# Antibody Fv design against a bacterial ArsR/SmtB family transcription factor

Target sequence: MSHAPALTDREMTAIGKALADPRRFRMLREIAVAGTLCCQEMRATHPVSAATISHHMKELEAAGLVEIVRQGKFALLRFRQDTMQRYLGQLTGAFGAPLESCDD

Starting Fv, numbered sequentially within each chain: VH: DVQLQESGPSLVKPSQTLSLTCSVTGDSITRGWWSWIRKFPGNRLEYMGFVSAYGGTAYNPSLKSRISITRDTSKNQYYLDLNSVTTEDTATYYCANHNMDYWGQGTLVTVSA VL: DIVLTQSPATLSVTPGNSVSLSCRASQSIDKLLHWYQQKSHESPRLLIKYASTLESGIPSRFSGSGSGTDFTLSINSVETEDFGMYFCQQRRDQPKTFGGGTKLEIK

Modelled complex:
């Protein structure tokens, strides 16, 4: 049935924690919408320290939501759509189907 | 099926502000990163800058404080303002998404007295 | 700024033959290079992402290769619709600079 194993409770919790910070959520959405970002683009769009950005990127990487491809001093940030789709699928299975469009 | 279309004046006098609009259809601008690019006579392309999904911006340093990219999410439009133009700003201006797989048709802006 | 040098400036080819276009970066950009085609009176069209990934809808006769500073766009069996300008763009550093272009024209 599924082509990938279900996320464990531990993995589900890690993703939930990673998504809970509003700033980190915005950073993740920026990466997801872009597909791939270089670290300079992330820094240019978020008015926080480089250390704060690095912290949030590590949290997203640890949750499996972002891949960080390092090349010397430069890093690419890639959205892990596969992880997000597995997470959303397990939430849907646990809590039922989403409401239809009538709830604008 | 994202579509972009530039609009604005085709002629601007030196020292004025060049103001262009990019109208986006097929998706919300809050779900993308959006760029301005220009092509000079002689086929030289210049990346001008972007606005992100949450409204953050970054600009080409060669344009310094002359450039501003803004957006109106209720109109699904984003804008280019380029101040204090000279004849060297004569170019075809394009809007595009971040990955540059969707481009507007381009609009020629001539800066002339 | 990272400078991209494209060569040759103009390349004349008979349809059916294959060509290679060069883009050289002034410093390493890893694989962070895109290729675009622009025909007369049209907007640029993305061909190749990240040095070698073919954009959806682009014919398979187009391919890209390279990493670091030296990059190549190859067109196997050029068709009449392929004539026009070709630009490389680096995406490692702001500003995302373009090369000067190569004009592909009929021989």
């Amino acid at each position: 049935m599924s082509h990938a194993p279900a996320l464990t409770d531990r993995e589900m919790t890690a993703i939930g924690k990673a998504l809970a910070d509003p700033r980190r959520f915005r950073m993740l959405r920026e990466i997801a919408v872009a597909g791939t970002l270089c670290c300079q683009e992330m820094r240019a769009t978020h008015p926080v320290s480089a250390a704060t950005i690095s912290h949030h990127m590590k949290e997203l990487e640890a949750a499996g939501l972002v891949e960080i491809v390092r090349q010397g001093k430069f890093a690419l940030l890639r959205f892990r759509q596969d992880t997000m789709q597995r997470y959303l699928g397990q939430l849907t299975g646990a809590f039922g189907a989403p409401l239809e469009s009538c709830d604008d | 099926d994202v579509q972009l279309q530039e609009s604005g004046p085709s002629l601007v006098k030196p020292s004025q502000t060049l103001s262009l609009t990019c109208s986006v259809t097929g998706d919300s601008i809050t779900r993308g990163w959006w760029s301005w690019i220009r092509k000079f006579p002689g086929n030289r392309l210049e990346y001008m800058g972007f606005v992100s999904a949450y409204g953050g911006t970054a600009y080409n340093p060669s344009l310094k404080s002359r450039i501003s990219i803004t957006r109106d999410t209720s109109k699904n439009q984003y804008y280019l303002d380029l101040n204090s133009v000279t004849t060297e700003d004569t170019a075809t201006y394009y809007c595009a998404n971040h990955n540059m797989d969707y481009w507007g048709q381009g609009t020629l802006v001539t800066v002339s007295a | 700024d990272i400078v991209l040098t494209q060569s040759p400036a103009t390349l004349s080819v008979t349809p059916g033959n294959s060509v290679s276009l060069s883009c050289r970066a002034s410093q390493s950009i890893d694989k962070l290079l895109h290729w675009y085609q622009q025909k007369s009176h049209e907007s640029p069209r993305l061909l190749i992402k990240y040095a070698s990934t073919l954009e959806s809808g682009i014919p398979s006769r187009f391919s890209g290769s390279g990493s670091g500073t030296d990059f190549t766009l190859s067109i196997n069996s050029v068709e009449t619709e392929d004539f026009g300008m070709y630009f490389c763009q680096q995406r490692r550093d702001q500003p995302k600079t373009f090369g000067g272009g190569t004009k592909l024209e009929i021989k």

All structures and binding effects described here are computed predictions, and none has been measured experimentally.

## CDR-L3, CDR-H1 and CDR-H2

Round 1 changes R to L at light-chain position 92, in CDR-L3, where the arginine lies against target F74. The change is predicted to improve binding, and this design becomes the template, the running best on which later rounds build. L92 packs against Q71, F74 and L76 on the target's strands, while light-chain S28 gains a hydrogen bond to Q71 and light-chain D93 reaches F74. A branched, nonpolar side chain probably suits this largely hydrophobic patch better than a charged one.

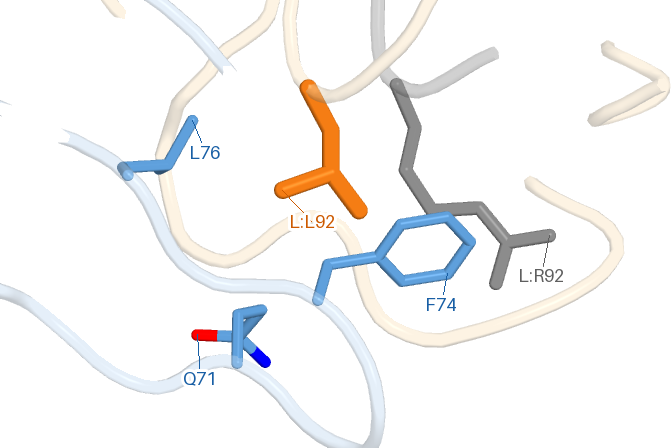
R to L at light-chain position 92, with the old side chain in gray, the new one in orange and target Q71, F74 and L76 in blue. Throughout, dashed lines are the polar contacts of just the one model drawn; the text counts only contacts that most of the models share.

Round 2 changes T to Y at heavy-chain position 57, a CDR-H2 residue that only grazes target A44. The variant ranks lower and is set aside. The tyrosine makes no better contact with A44. Light-chain Y50 settles against target T36, but heavy-chain T30 and W33 lose their hydrogen bonds to target R29 and E30, respectively. The added bulk may disturb neighboring contacts while contributing little itself.

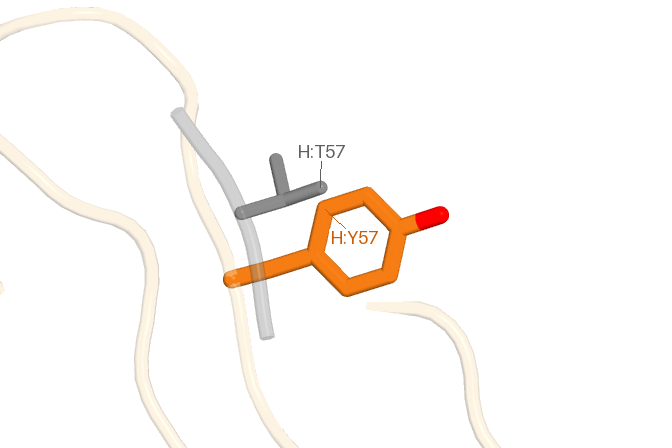
T to Y at heavy-chain position 57, with no target residue near enough to be drawn.

Round 3 changes W to Y at heavy-chain position 33, in CDR-H1. The tryptophan hydrogen-bonds to the backbone and side chain of target E30 and packs against E30, V33, A34, L37, E41 and T45. Predicted binding is essentially unchanged, so W33 stays. Tyrosine covers only L37 and E41, but hydrogen-bonds to E30 and T45, and several nearby contacts rearrange. Its polar interactions may offset the smaller ring.

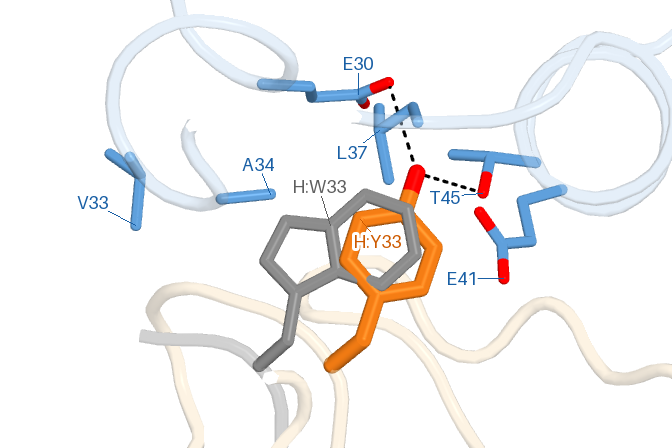
W to Y at heavy-chain position 33, with target E30, V33, A34, L37, E41 and T45.

Round 4 changes A to L at heavy-chain position 53, in CDR-H2, where the alanine forms a backbone hydrogen bond to target E30. The result is a predicted gain, and L53 joins the template. Leucine rests on the helical target residues R29, E30 and V33, and heavy-chain Y54 gains a hydrogen bond to R29. The backbone bond at position 53 disappears, as do hydrogen bonds from heavy-chain T30, W33 and S52. Covering V33 and the aliphatic parts of the charged side chains apparently outweighs these losses.

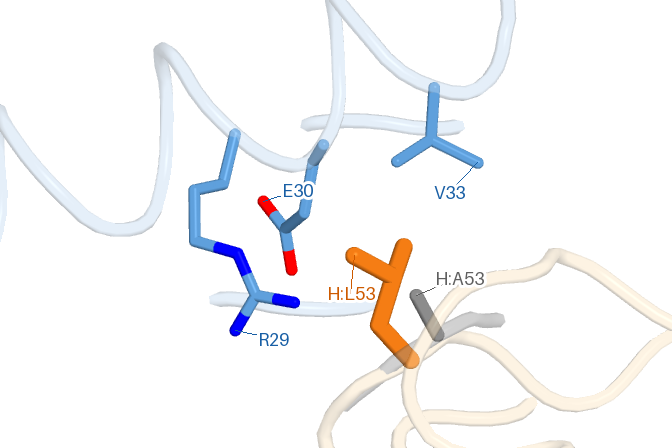
A to L at heavy-chain position 53, with target R29, E30 and V33.

Round 5 changes S to R at the adjacent heavy-chain position 52, where the serine touches target T45. Predicted binding is far weaker, and the change is rejected. The variant cannot be placed reliably on the target, so its contacts are unknown. Arginine might in principle pair with target E30, but it may be too long for this space.

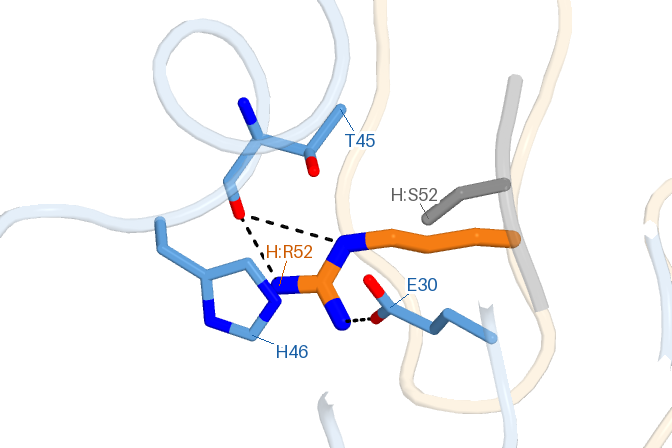
S to R at heavy-chain position 52, with target E30, T45 and H46.

## The surface around target E41

Round 6 changes F to W at heavy-chain position 50, in CDR-H2, where the phenylalanine packs against target E41. This is predicted to impair binding, and F50 is retained. The indole extends over target E41, A44 and T45, while light-chain L92 loses touch with target Q71. Broader contact is no advantage here, perhaps because the larger ring shifts how the Fv sits.

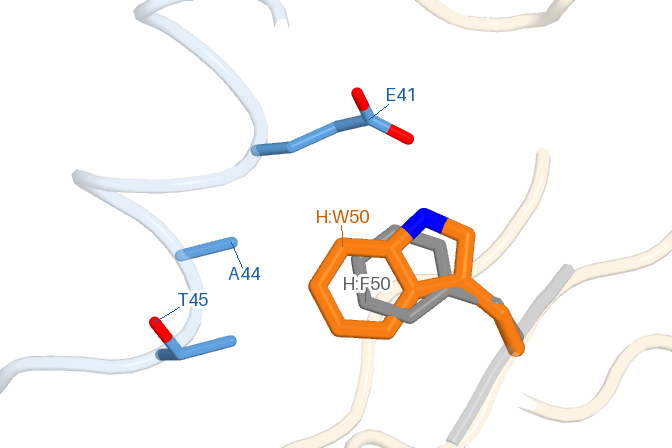
F to W at heavy-chain position 50, with target E41, A44 and T45.

Round 7 combines F to Y at heavy-chain position 50 with K to R at light-chain position 96, in CDR-L3. Both original residues meet target E41, the phenylalanine by packing and the lysine through a salt bridge. The pair ranks lower, and neither change is kept. Both interactions survive, and light-chain Q94 gains a backbone hydrogen bond to target Q40. The contacts do not explain the loss, nor can it be assigned to either change.

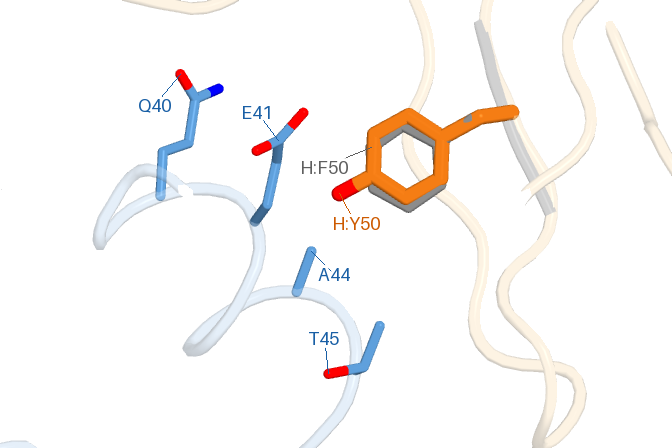
F to Y at heavy-chain position 50, with target Q40, E41, A44 and T45.

Round 8 changes Q to S at light-chain position 94, also in CDR-L3, where the glutamine packs against target E41 and hydrogen-bonds to it. The design ranks about level with the template, which keeps Q94. Serine only brushes target C38 and E41. The glutamine's bond seems dispensable, possibly because light-chain K96 already pairs with the same carboxylate.

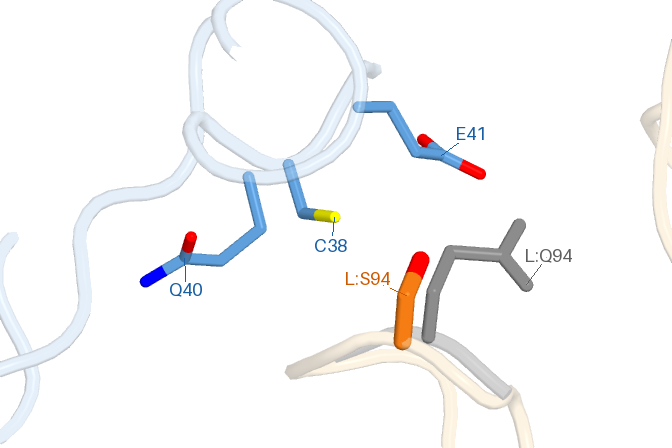
Q to S at light-chain position 94, with target C38, Q40 and E41.

## CDR-H2 and CDR-L1

Round 9 changes S to N at heavy-chain position 52, where the serine contacts target T45. Predicted binding is stronger, and N52 enters the template. Asparagine hydrogen-bonds to target E30, restoring a link from this position that was lost in round 4. Its amide probably reaches the carboxylate more easily than the serine hydroxyl does, without the bulk of arginine.

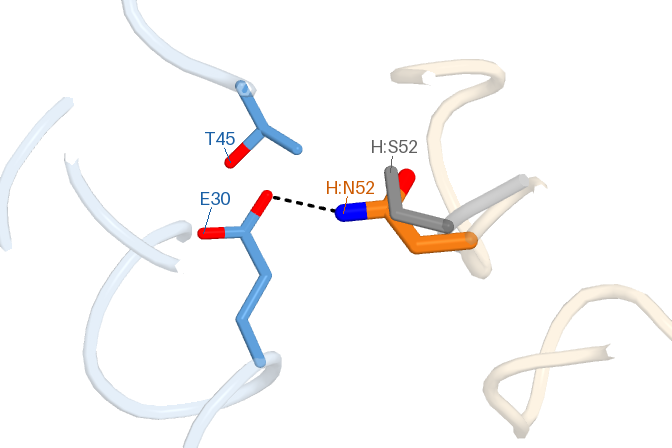
S to N at heavy-chain position 52, with target E30 and T45.

Round 10 changes D to L at light-chain position 30, in CDR-L1, where the aspartate lies against target Q71. There is no clear predicted gain or loss, and the template is unaltered. Leucine keeps the Q71 contact, and light-chain Q27 comes to rest on target F74. Trading charge for hydrophobic surface seems to matter little by itself.

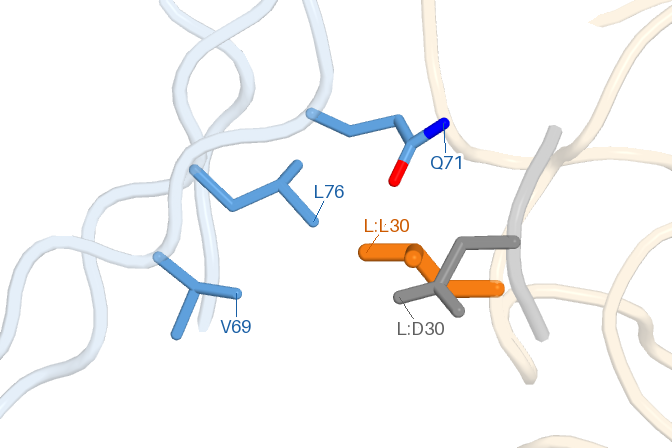
D to L at light-chain position 30, with target V69, Q71 and L76.

Round 11 changes D to S at light-chain position 30, replacing the same aspartate beside target Q71. The ranking is again much the same, and D30 remains. Serine also packs against Q71. With acidic, nonpolar and small polar residues faring alike, this position appears permissive.

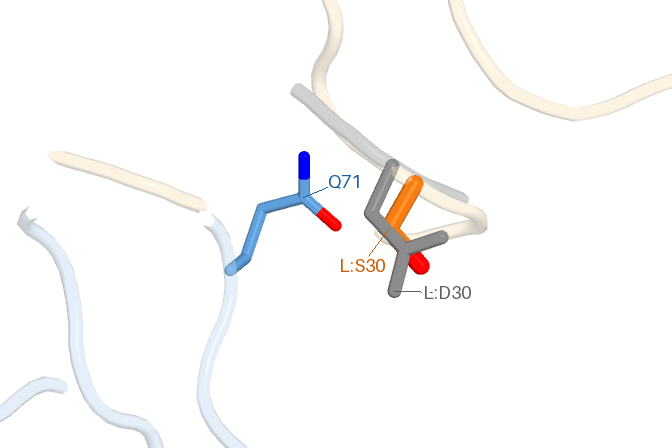
D to S at light-chain position 30, with target Q71.

Round 12 changes Y to N at heavy-chain position 54, in CDR-H2. The tyrosine spans target R26, R29 and E30 and hydrogen-bonds to R29. The change is predicted to weaken binding and is dropped. Asparagine touches R26 and hydrogen-bonds to E30 but leaves R29. Heavy-chain W33 also loses target T45, while light-chain L92 gains target L76. A small amide probably cannot replace a broad aromatic face beside the arginines.

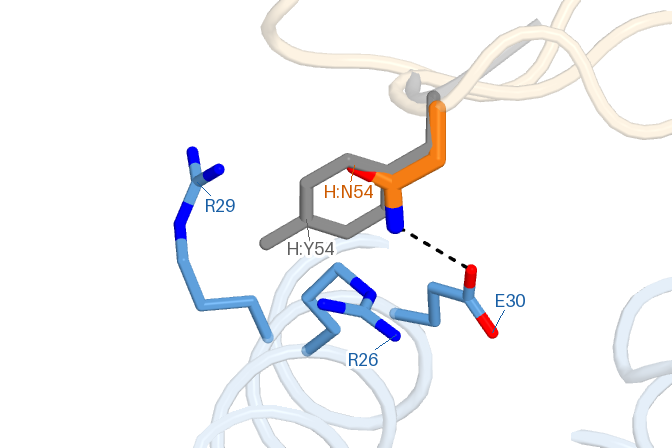
Y to N at heavy-chain position 54, with target R26, R29 and E30.

Round 13 repeats F to W at heavy-chain position 50, now in a template containing N52, where the phenylalanine touches target E41 and T45. Once more the variant ranks lower, and F50 stays. Tryptophan adds target A44, but heavy-chain W33 loses its contact with T45. Two neighboring indoles may crowd each other on this surface.

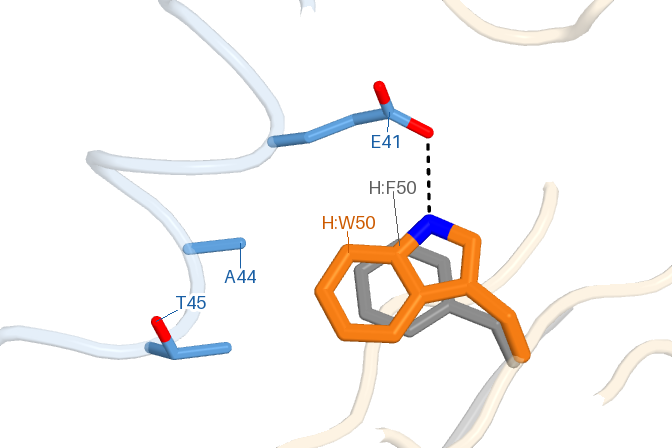
F to W at heavy-chain position 50 in the N52 template, with target E41, A44 and T45.

Round 14 pairs F to S at heavy-chain position 50 with N to I at heavy-chain position 99, in CDR-H3. The phenylalanine covers target E41 and T45, and the asparagine lightly contacts target A34. A large predicted loss follows, and both changes are discarded. S50 has no stable target contact, and I99 remains marginal. Heavy-chain W33 pulls away from target E30 and A34, although heavy-chain N52, Y54 and H98 find new contacts. Removing the ring may leave W33 unsupported, but the effects of the two changes cannot be separated.

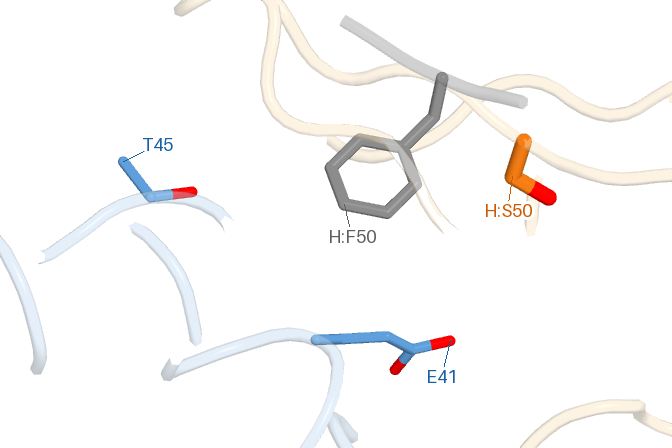
F to S at heavy-chain position 50, with target E41 and T45.

Round 15 changes F to M at heavy-chain position 50, again replacing the ring over target E41 and T45. Predicted binding is weaker, so the template stands. Methionine reaches only E41, and heavy-chain H98 loses its hydrogen bond to that residue. Light-chain contacts shift from target Q71 toward F74 and L76. Together with the tryptophan results, this suggests that the site needs the size and flat shape of phenylalanine as well as its hydrophobicity.

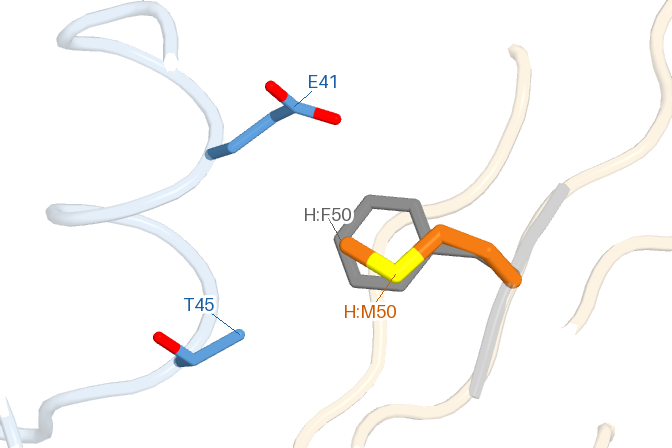
F to M at heavy-chain position 50, with target E41 and T45.

Round 16 changes L to G at heavy-chain position 53, where the leucine packs against target R29, E30 and V33. The variant ranks far lower, and L53 is retained. Glycine makes no lasting target contact, and the hydrogen bond from heavy-chain H98 to target E41 is lost. As with the comparison to alanine, the likely lesson is that a substantial nonpolar side chain belongs here; glycine may also loosen the loop.

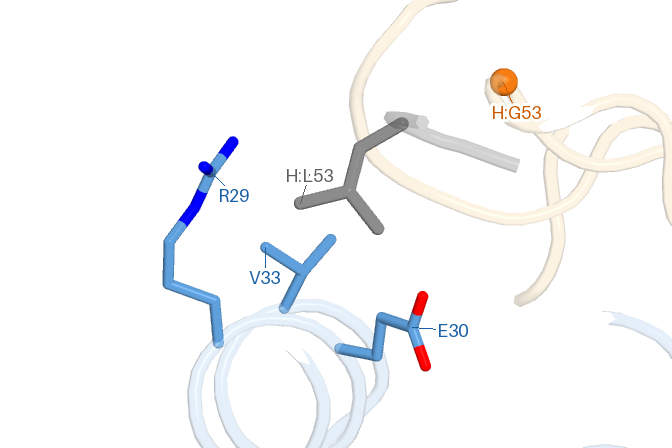
L to G at heavy-chain position 53, with target R29, E30 and V33.

## CDR-L1 and CDR-H3

Round 17 makes two light-chain changes in CDR-L1, D to L at position 30 and L to E at position 32. The original residues touch target Q71 and L76, respectively. Together the changes are predicted to strengthen binding, and both pass into the template. Each new residue keeps its predecessor's partner, heavy-chain N99 gains a hydrogen bond to the backbone of target A34, and light-chain L92 packs against L76. Because L30 alone was neutral in round 10, the gain points to E32 or to the combination. E32 forms no salt bridge, so any benefit may come from a subtle repositioning of the Fv.

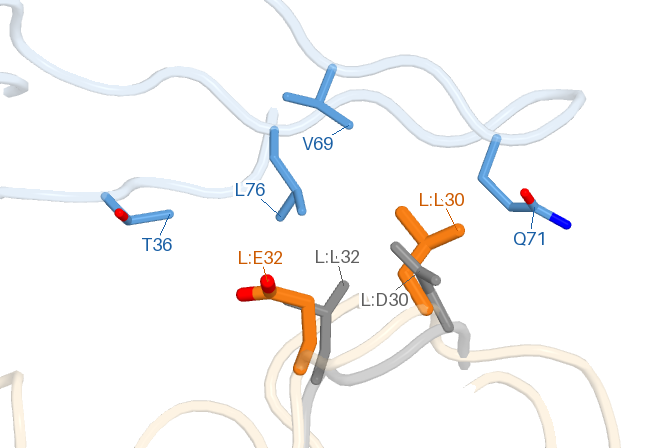
D to L at light-chain position 30 and L to E at light-chain position 32, with target T36, V69, Q71 and L76.

Round 18 changes H to F at heavy-chain position 98, in CDR-H3, where the histidine packs against target A34 and hydrogen-bonds to target E41. Predicted binding hardly moves, and H98 stays. Phenylalanine lies against A34, L37 and E41, while heavy-chain W33 loses its E41 contact. The added packing seems to balance the lost interactions.

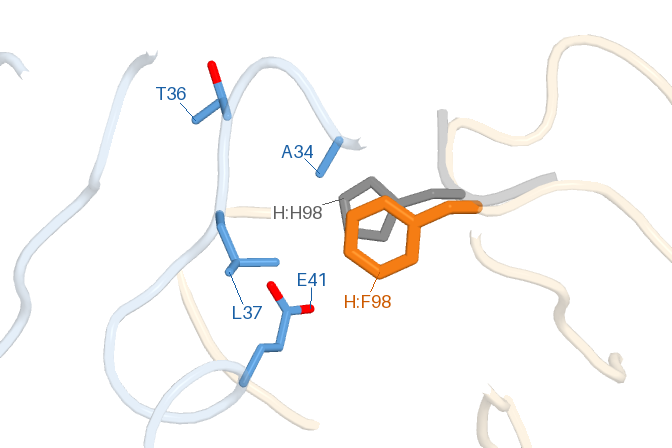
H to F at heavy-chain position 98, with target A34, T36, L37 and E41.

## The whole interface

The best design is the template from round 17, carrying heavy-chain N52 and L53 and light-chain L30, E32 and L92. It ranks far higher than the starting Fv, and its interface is predicted with confidence.

Final Fv: VH: DVQLQESGPSLVKPSQTLSLTCSVTGDSITRGWWSWIRKFPGNRLEYMGFVNLYGGTAYNPSLKSRISITRDTSKNQYYLDLNSVTTEDTATYYCANHNMDYWGQGTLVTVSA VL: DIVLTQSPATLSVTPGNSVSLSCRASQSILKELHWYQQKSHESPRLLIKYASTLESGIPSRFSGSGSGTDFTLSINSVETEDFGMYFCQQRLDQPKTFGGGTKLEIK

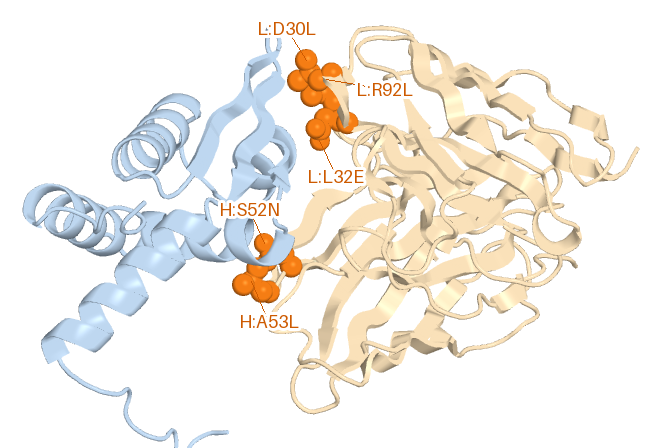
The final complex, with the target in pale blue, the Fv in pale orange and side chains that differ from the start as orange spheres.

On the target's helical surface, the predictions favor a closely fitted CDR-H2. Heavy-chain position 52 suits a compact hydrogen-bond donor for target E30, position 53 a leucine over target R29, E30 and V33, and position 54 a tyrosine beside target R26 and R29. Phenylalanine is preferred at heavy-chain position 50, over target E41 and T45, while either tryptophan or tyrosine serves at heavy-chain position 33. Light-chain K96 supplies a salt bridge to target E41, though its contribution is never tested alone.

On the target's strands, the predictions favor a nonpolar residue at light-chain position 92 against F74 and L76, together with the light-chain L30 and E32 pair. Light-chain positions 30 and 94 and heavy-chain position 98 tolerate the single changes tried. In the heavy chain, the predictions argue against arginine at 52, tyrosine at 57, smaller side chains at 53 or 54, and replacing F50 with a bulkier or more flexible residue.